Q: What chemical problem does this site pose?

A: The target, a putative restriction endonuclease domain-containing protein from Cyanophyceae, presents greasy helix and strand surfaces bordered by polar and charged groups. A binder has to cover the former while accommodating the latter. Every structure and outcome here comes from computation, not measurement.

Q: The target sequence is: MKAARSAAFKNFSGLLKASIDCINQVVEDLKIACAFTELRCTFGDASIVPDICVFRWERIPRDRDEQIANKFLIYPDWTIEILSPKQSPNKVLANILHCIENGTELGWMLDPEEQNIFVISSDRRIQMYTGSQSVLVLSGVDLTLTVTQIFDWLNF

The starting 94-residue minibinder, our first baseline, is: SEEERERRLRLKGDFAGMQMRVLLYPYDPALGLEVADILDELTEALPYEALREAVREADALVDEFYASDRSSPAAREEFRRKVRAAEEKYRARM

Modelled complex:
Amino acid sequence: MKAARSAAFKNFSGLLKASIDCINQVVEDLKIACAFTELRCTFGDASIVPDICVFRWERIPRDRDEQIANKFLIYPDWTIEILSPKQSPNKVLANILHCIENGTELGWMLDPEEQNIFVISSDRRIQMYTGSQSVLVLSGVDLTLTVTQIFDWLNF
Amino acid sequence: SEEERERRLRLKGDFAGMQMRVLLYPYDPALGLEVADILDELTEALPYEALREAVREADALVDEFYASDRSSPAAREEFRRKVRAAEEKYRARM
């Protein structure tokens, strides 16, 4: 268990929990998609562990018992990374670009310190969202979120 | 406030660096990382007026490259040349 890191990073813990709850509230019961925290994904000759990743329901790997597989050897449809304080965005961007290059539809990079969200789309455009702007979400997901709403989920 | 304007300007510099890295990733990812690292250094080190000029120039270069035929080696080499020239100019003002 990595309790010391989890306990010390207030913005990360709160944002992670709220993001998972928000996404799965909309998509999981309808079998549209499922969000996972800190799930190891192995593809393109590398492994990454996104803070949050989202798979469309039909892409979730399952074993012969129809249970979710122990290993995800496939890229996510939507990957979400949360910057630590003073962390260079370039380190986190490498993981997102690895995903996009291998087929991921959407990447988010959340910056709690600056209160902005960078969105990388499959055509390799990057957009910065702030304030009351609605952030692009995975296609087919009925979710409307502003940057302010996302960061308000943290206990600030 | 002046402090808020400076903070947002430094953020724009960081964003331009990320855009350059994203643009270069399919063609020369090592160069993309290099230019992003350079912009990170400049956005931390440049005095305000030089930073303002550098960010405006970086934004213009990014926009120009988005509008170009990015699959063209000539377009990529021209972008690379311009980025390197701007770096040299602004390092002299750090």

How does the M18S candidate fare against it?

A: It is predicted to fare far worse, with no reliable bound arrangement. Met18, on the binder's first helix, nestles among the target's Pro89, Leu93, Met109, Phe118 and Ile126. Small, polar serine probably leaves that hydrophobic patch unfilled.

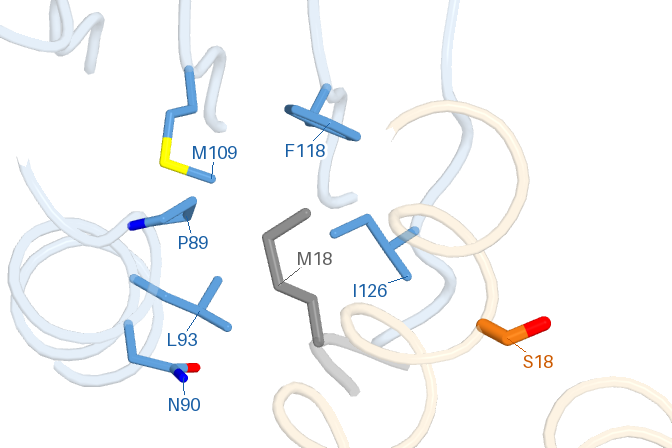
M18S on the baseline's pose, with the old side chain gray, the new one orange, and target residues including Leu93, Met109 and Phe118 blue. Throughout, dashed lines are the polar contacts of just the one model drawn; the text goes by what most predictions agree on, which may be fewer bonds.

Q: How would you classify binding with F15Y, L33I and S68T together?

A: Sharply decreased, in the prediction. In the baseline, Phe15 lies against the target's Phe118, Ile126, Gln127 and Met128, second-helix Leu33 grazes target Asn90, and loop residue Ser68 has no steady contact. The candidate finds no convincing pose, which these contacts do not explain.

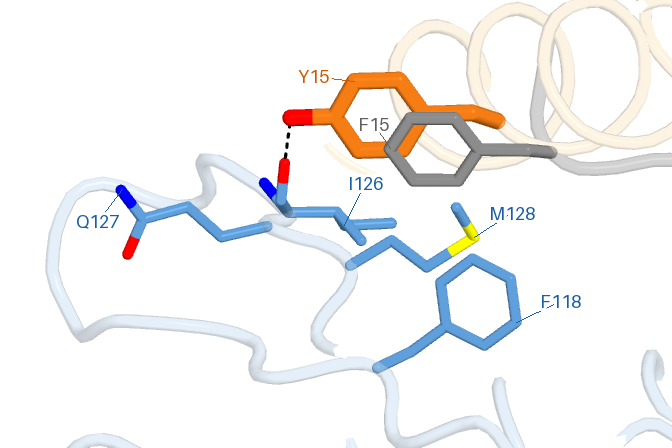
F15Y beside target Phe118, Ile126, Gln127 and Met128.

Q: Is R21N a gain, a loss or neutral?

A: A large predicted loss, with no dependable docking. The binder's Arg21 hydrogen-bonds to target Asn90, including its backbone, and rests against target Leu93. Asparagine plausibly lacks the hydrocarbon length to cover that leucine.

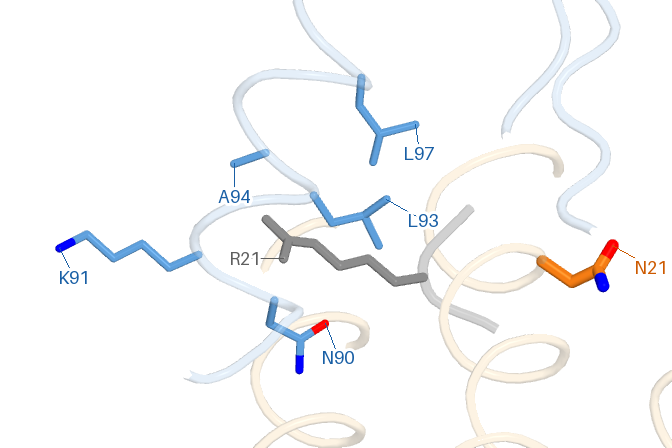
R21N on the baseline's pose, near target Asn90 and Leu93.

Q: What do L11I, Q19L and A36L do to complex formation?

A: It is predicted to be strongly disfavoured. The binder's Leu11 meets target Met128, its Gln19 meets target Ile126, and its Ala36 brushes target Asn90. Branching or bulk may spoil the fit, but without a trustworthy pose no single substitution can be blamed.

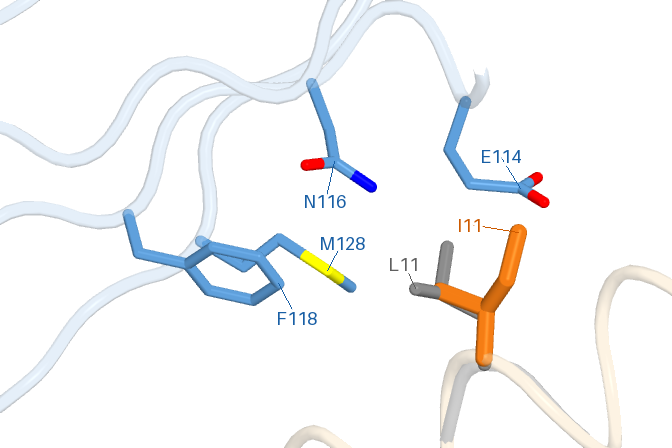
L11I on the baseline's pose, near target Phe118 and Met128.

Q: How does V22P compare with the baseline?

A: It fares far worse in the model, with no settled placement. The binder's Val22 touches the target's Leu93, Leu97, Arg124 and Ile126. Proline lacks a backbone amide hydrogen and likely distorts the first helix.

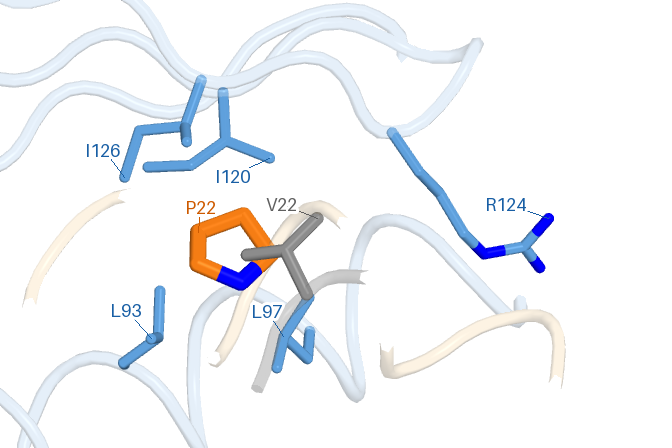
V22P on the baseline's pose, among target Leu93, Leu97, Arg124 and Ile126.

Q: Does Y25R increase binding, decrease it or leave it unchanged?

A: Predicted binding is greatly decreased. The binder's Tyr25 lies on target Leu97 and Glu101. Arginine could in principle pair with that glutamate, but no credible pose emerges, suggesting that the ring's broad face matters more.

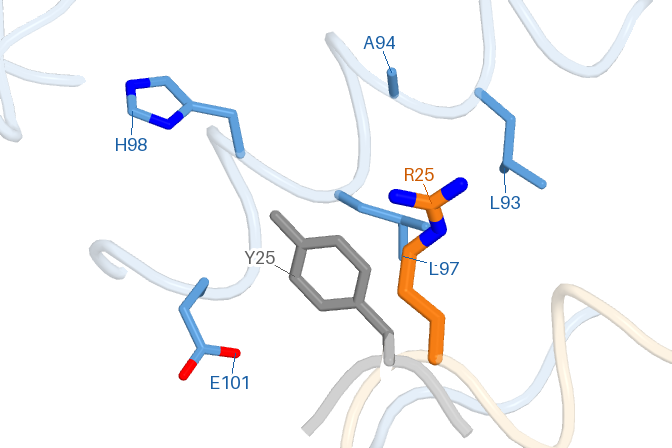
Y25R on the baseline's pose, near target Leu97 and Glu101.

Q: What label does A36H get?

A: A predicted loss, and its pose is uncertain. Ala36, on the binder's second helix, only skims target Asn90, and a histidine ring may crowd that spot.

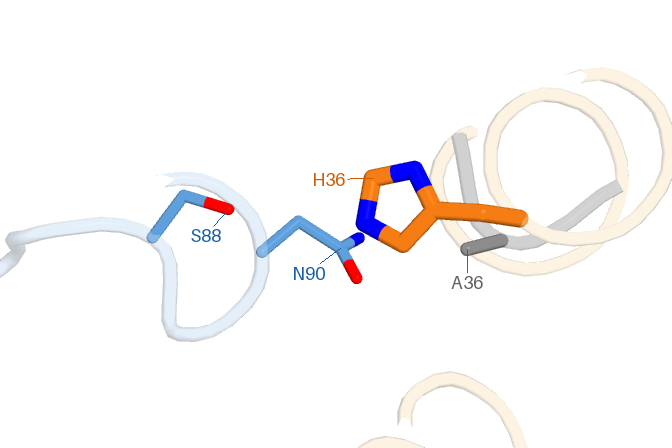
A36H on the baseline's pose, near target Ser88 and Asn90.

Q: And complex formation with Y66E?

A: It is predicted to be essentially unaffected. Tyr66, on the binder's third helix, leans on target Arg125, and glutamate forms a salt bridge there instead. The exchange brings no clear advantage, so the starting design remains the baseline.

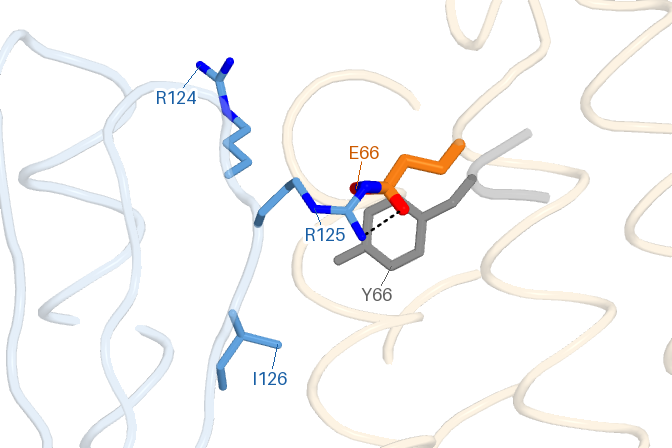
Y66E beside target Arg124, Arg125 and Ile126.

Q: How does a candidate with Q19M, R21E and Y66L fare?

A: Far worse, as computed, and it cannot be placed with confidence. The substitutions replace the binder residues touching target Ile126, Asn90 and Arg125, respectively. A carboxylate near target Leu93 may be costly, though its effect is not isolated.

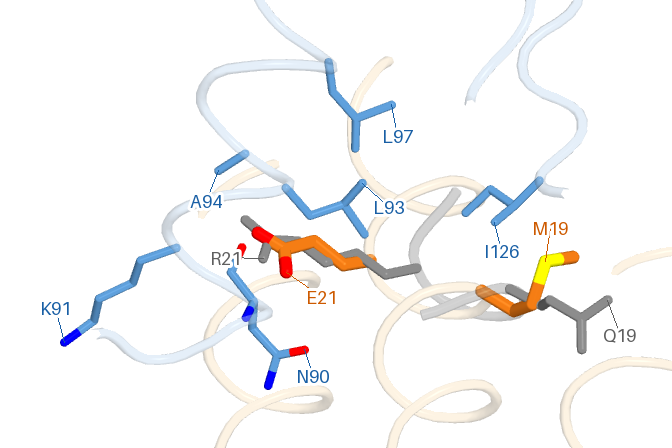
R21E and Q19M near target Asn90, Leu93, Leu97 and Ile126.

Q: How do you classify F15Y, R21L and L33I together?

A: Predicted binding is greatly increased, and this becomes the baseline. The binder's Tyr15 keeps the phenylalanine's contacts and adds a hydrogen bond to the backbone of target Ile126. Binder Leu21 gives up arginine's hydrogen bonds but covers target Asn90, Leu93 and now Leu97, while Ile33 reaches target Ala94. Elsewhere, binder Tyr25 gains target Ala94 and His98, and binder Asp37 hydrogen-bonds to target Asn90.

F15Y and L33I fared badly alongside S68T, which hints that leucine on this greasy surface matters, but no substitution is tested alone.

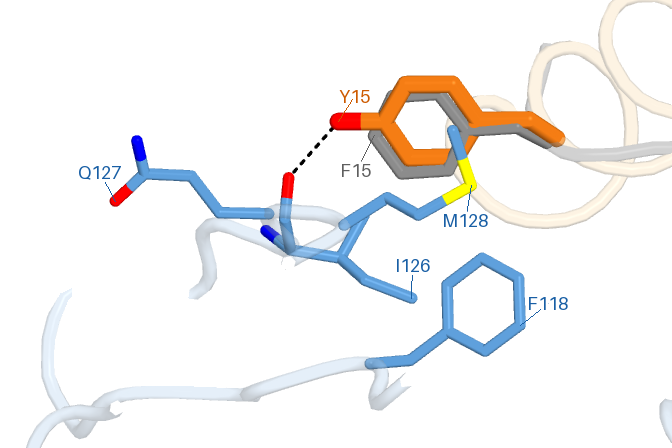
F15Y beside target Phe118, Ile126, Gln127 and Met128.

Q: Against that baseline, is M18K a gain, a loss or neutral?

A: A large predicted loss. The binder's Lys18 still touches target Leu93, Met109 and Phe118, but loses Ile126. Burying a charge there is probably expensive, and together with serine this suggests a need for both length and nonpolar character.

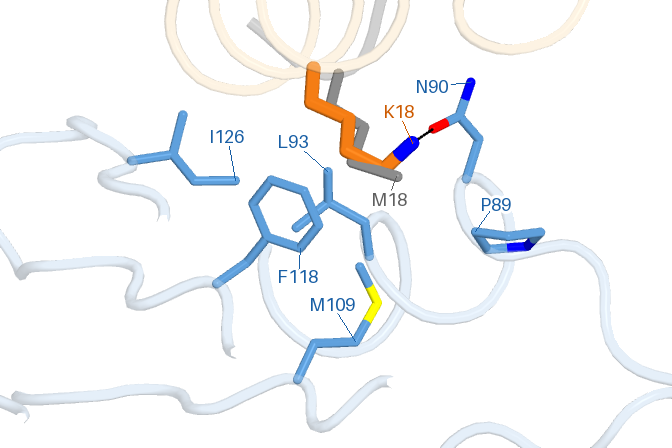
M18K among target Leu93, Met109, Phe118 and Ile126.

Q: What does Q19L alone do to complex formation?

A: It is predicted to be disfavoured. The binder's Gln19 rests on target Ile126, which leucine hardly reaches. Binder Tyr15 also loses target Phe118 and Met128, and binder Val22 loses target Leu93, so the helix may sit differently. A greasier side chain does not guarantee a closer fit.

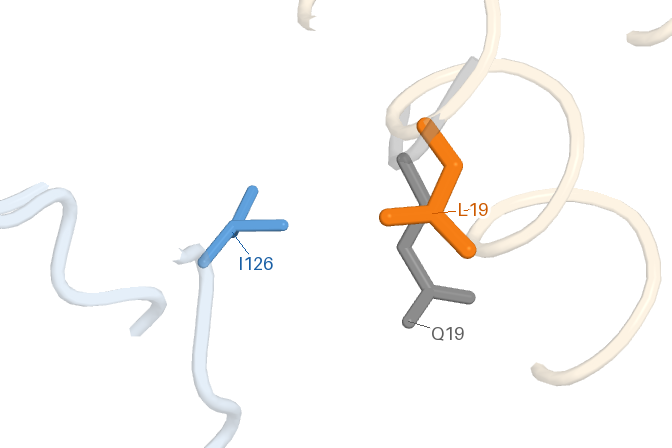
Q19L beside target Ile126.

Q: How does D59Q fare?

A: About equally, by prediction, and it is not kept. Neither side chain at this position on the binder's third helix makes steady contact with the target.

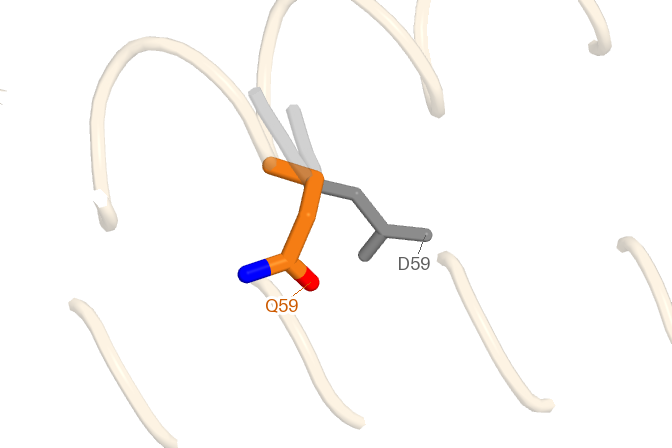
D59Q, with no target residue close enough to draw.

Q: How do you classify Y15F, L21G and Y25L?

A: Modelled binding is sharply decreased, with no reliable pose. The binder loses the hydroxyl at 15, the leucine covering target Leu93 and Leu97, and the ring spanning target Ala94 to Glu101. Glycine also tends to destabilise helices. Any of these could contribute.

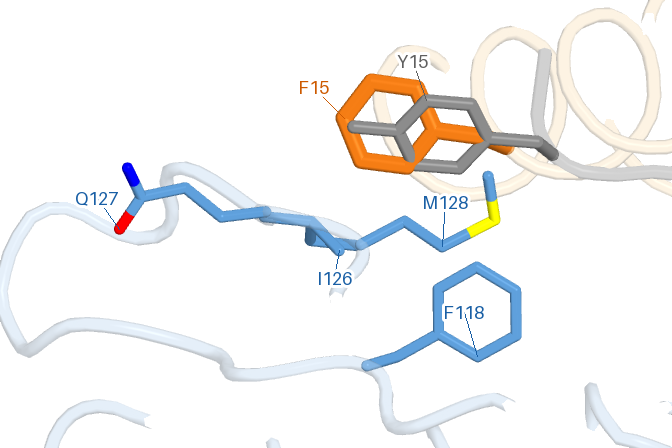
Y15F beside target Phe118, Ile126, Gln127 and Met128.

Q: What label fits Q19L, L21Q and A36V?

A: A large predicted loss, without a convincing complex. Q19L is already unfavourable alone. Glutamine at binder position 21 would bring a polar amide to target Leu93 and Leu97, and valine at 36 adds bulk against target Asn90. Their shares cannot be separated.

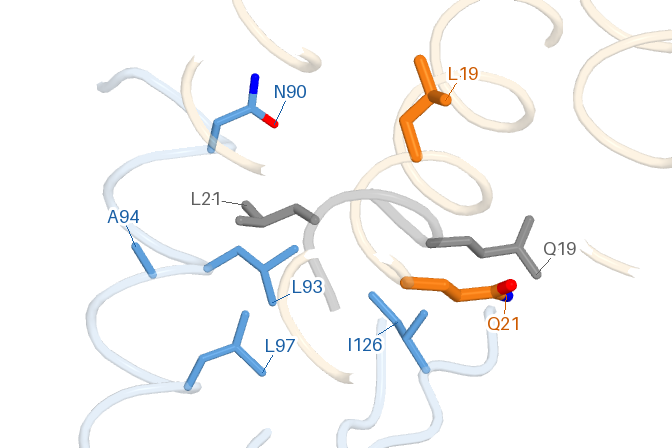
L21Q and Q19L on the baseline's pose, near target Leu93, Leu97 and Ile126.

Q: What happens to complex formation with Y66R?

A: It is predicted to be favoured, and the substitution is kept. In the baseline, binder Tyr66 only grazes target Arg124, Arg125 and Ile126. Arginine puts a like charge near target Arg125, while binder Tyr15 loses target Met128 and binder Val22 loses target Leu93. These contacts do not explain the improvement.

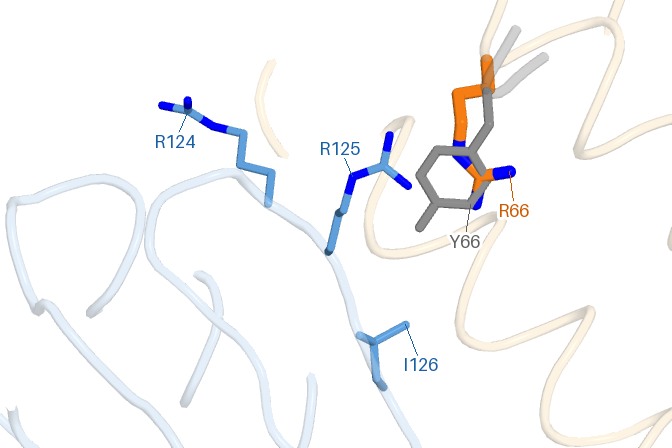
Y66R beside target Arg124, Arg125 and Ile126.

Q: Which design is best overall?

A: The one carrying F15Y, R21L, L33I and Y66R, predicted to be far better than the start, with a confidently modelled interface.

Its sequence is: SEEERERRLRLKGDYAGMQMLVLLYPYDPALGIEVADILDELTEALPYEALREAVREADALVDEFRASDRSSPAAREEFRRKVRAAEEKYRARM

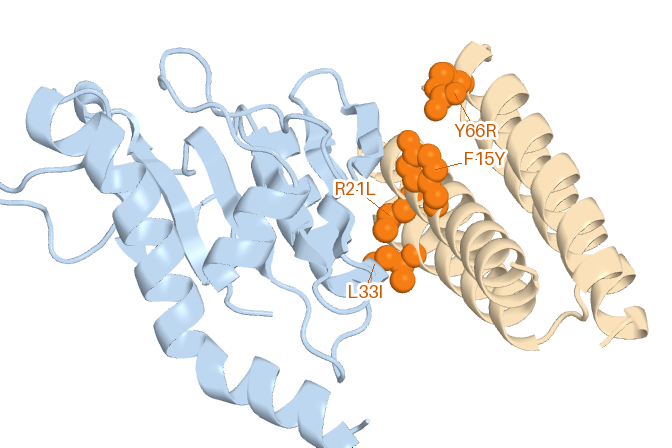
The final complex, with the target pale blue, the binder pale orange and the side chains that differ from the start as orange spheres.

Q: What does this target want from a binder?

A: The predictions favour an intact first helix with a largely nonpolar face. Long, uncharged Met18 covers the target's Leu93, Met109, Phe118 and Ile126, and binder Val22 and aromatic Tyr25 extend the cover across target Leu97. Binder Leu11 meets target Met128. Binder Tyr15, bonding to the target backbone, and Leu21, on the target's leucines, are favoured in combination with Ile33.

At the rim, the models favour glutamine over leucine at binder position 19 and a small residue at 36, while binder Asp37 and Asp40 hydrogen-bond to target Asn90. Arginine is favoured at 66, though charge pairing is a poor guide there. The predictions argue against small polar or charged residues at 18, proline at 22, arginine at 25 and, probably, short polar side chains at 21.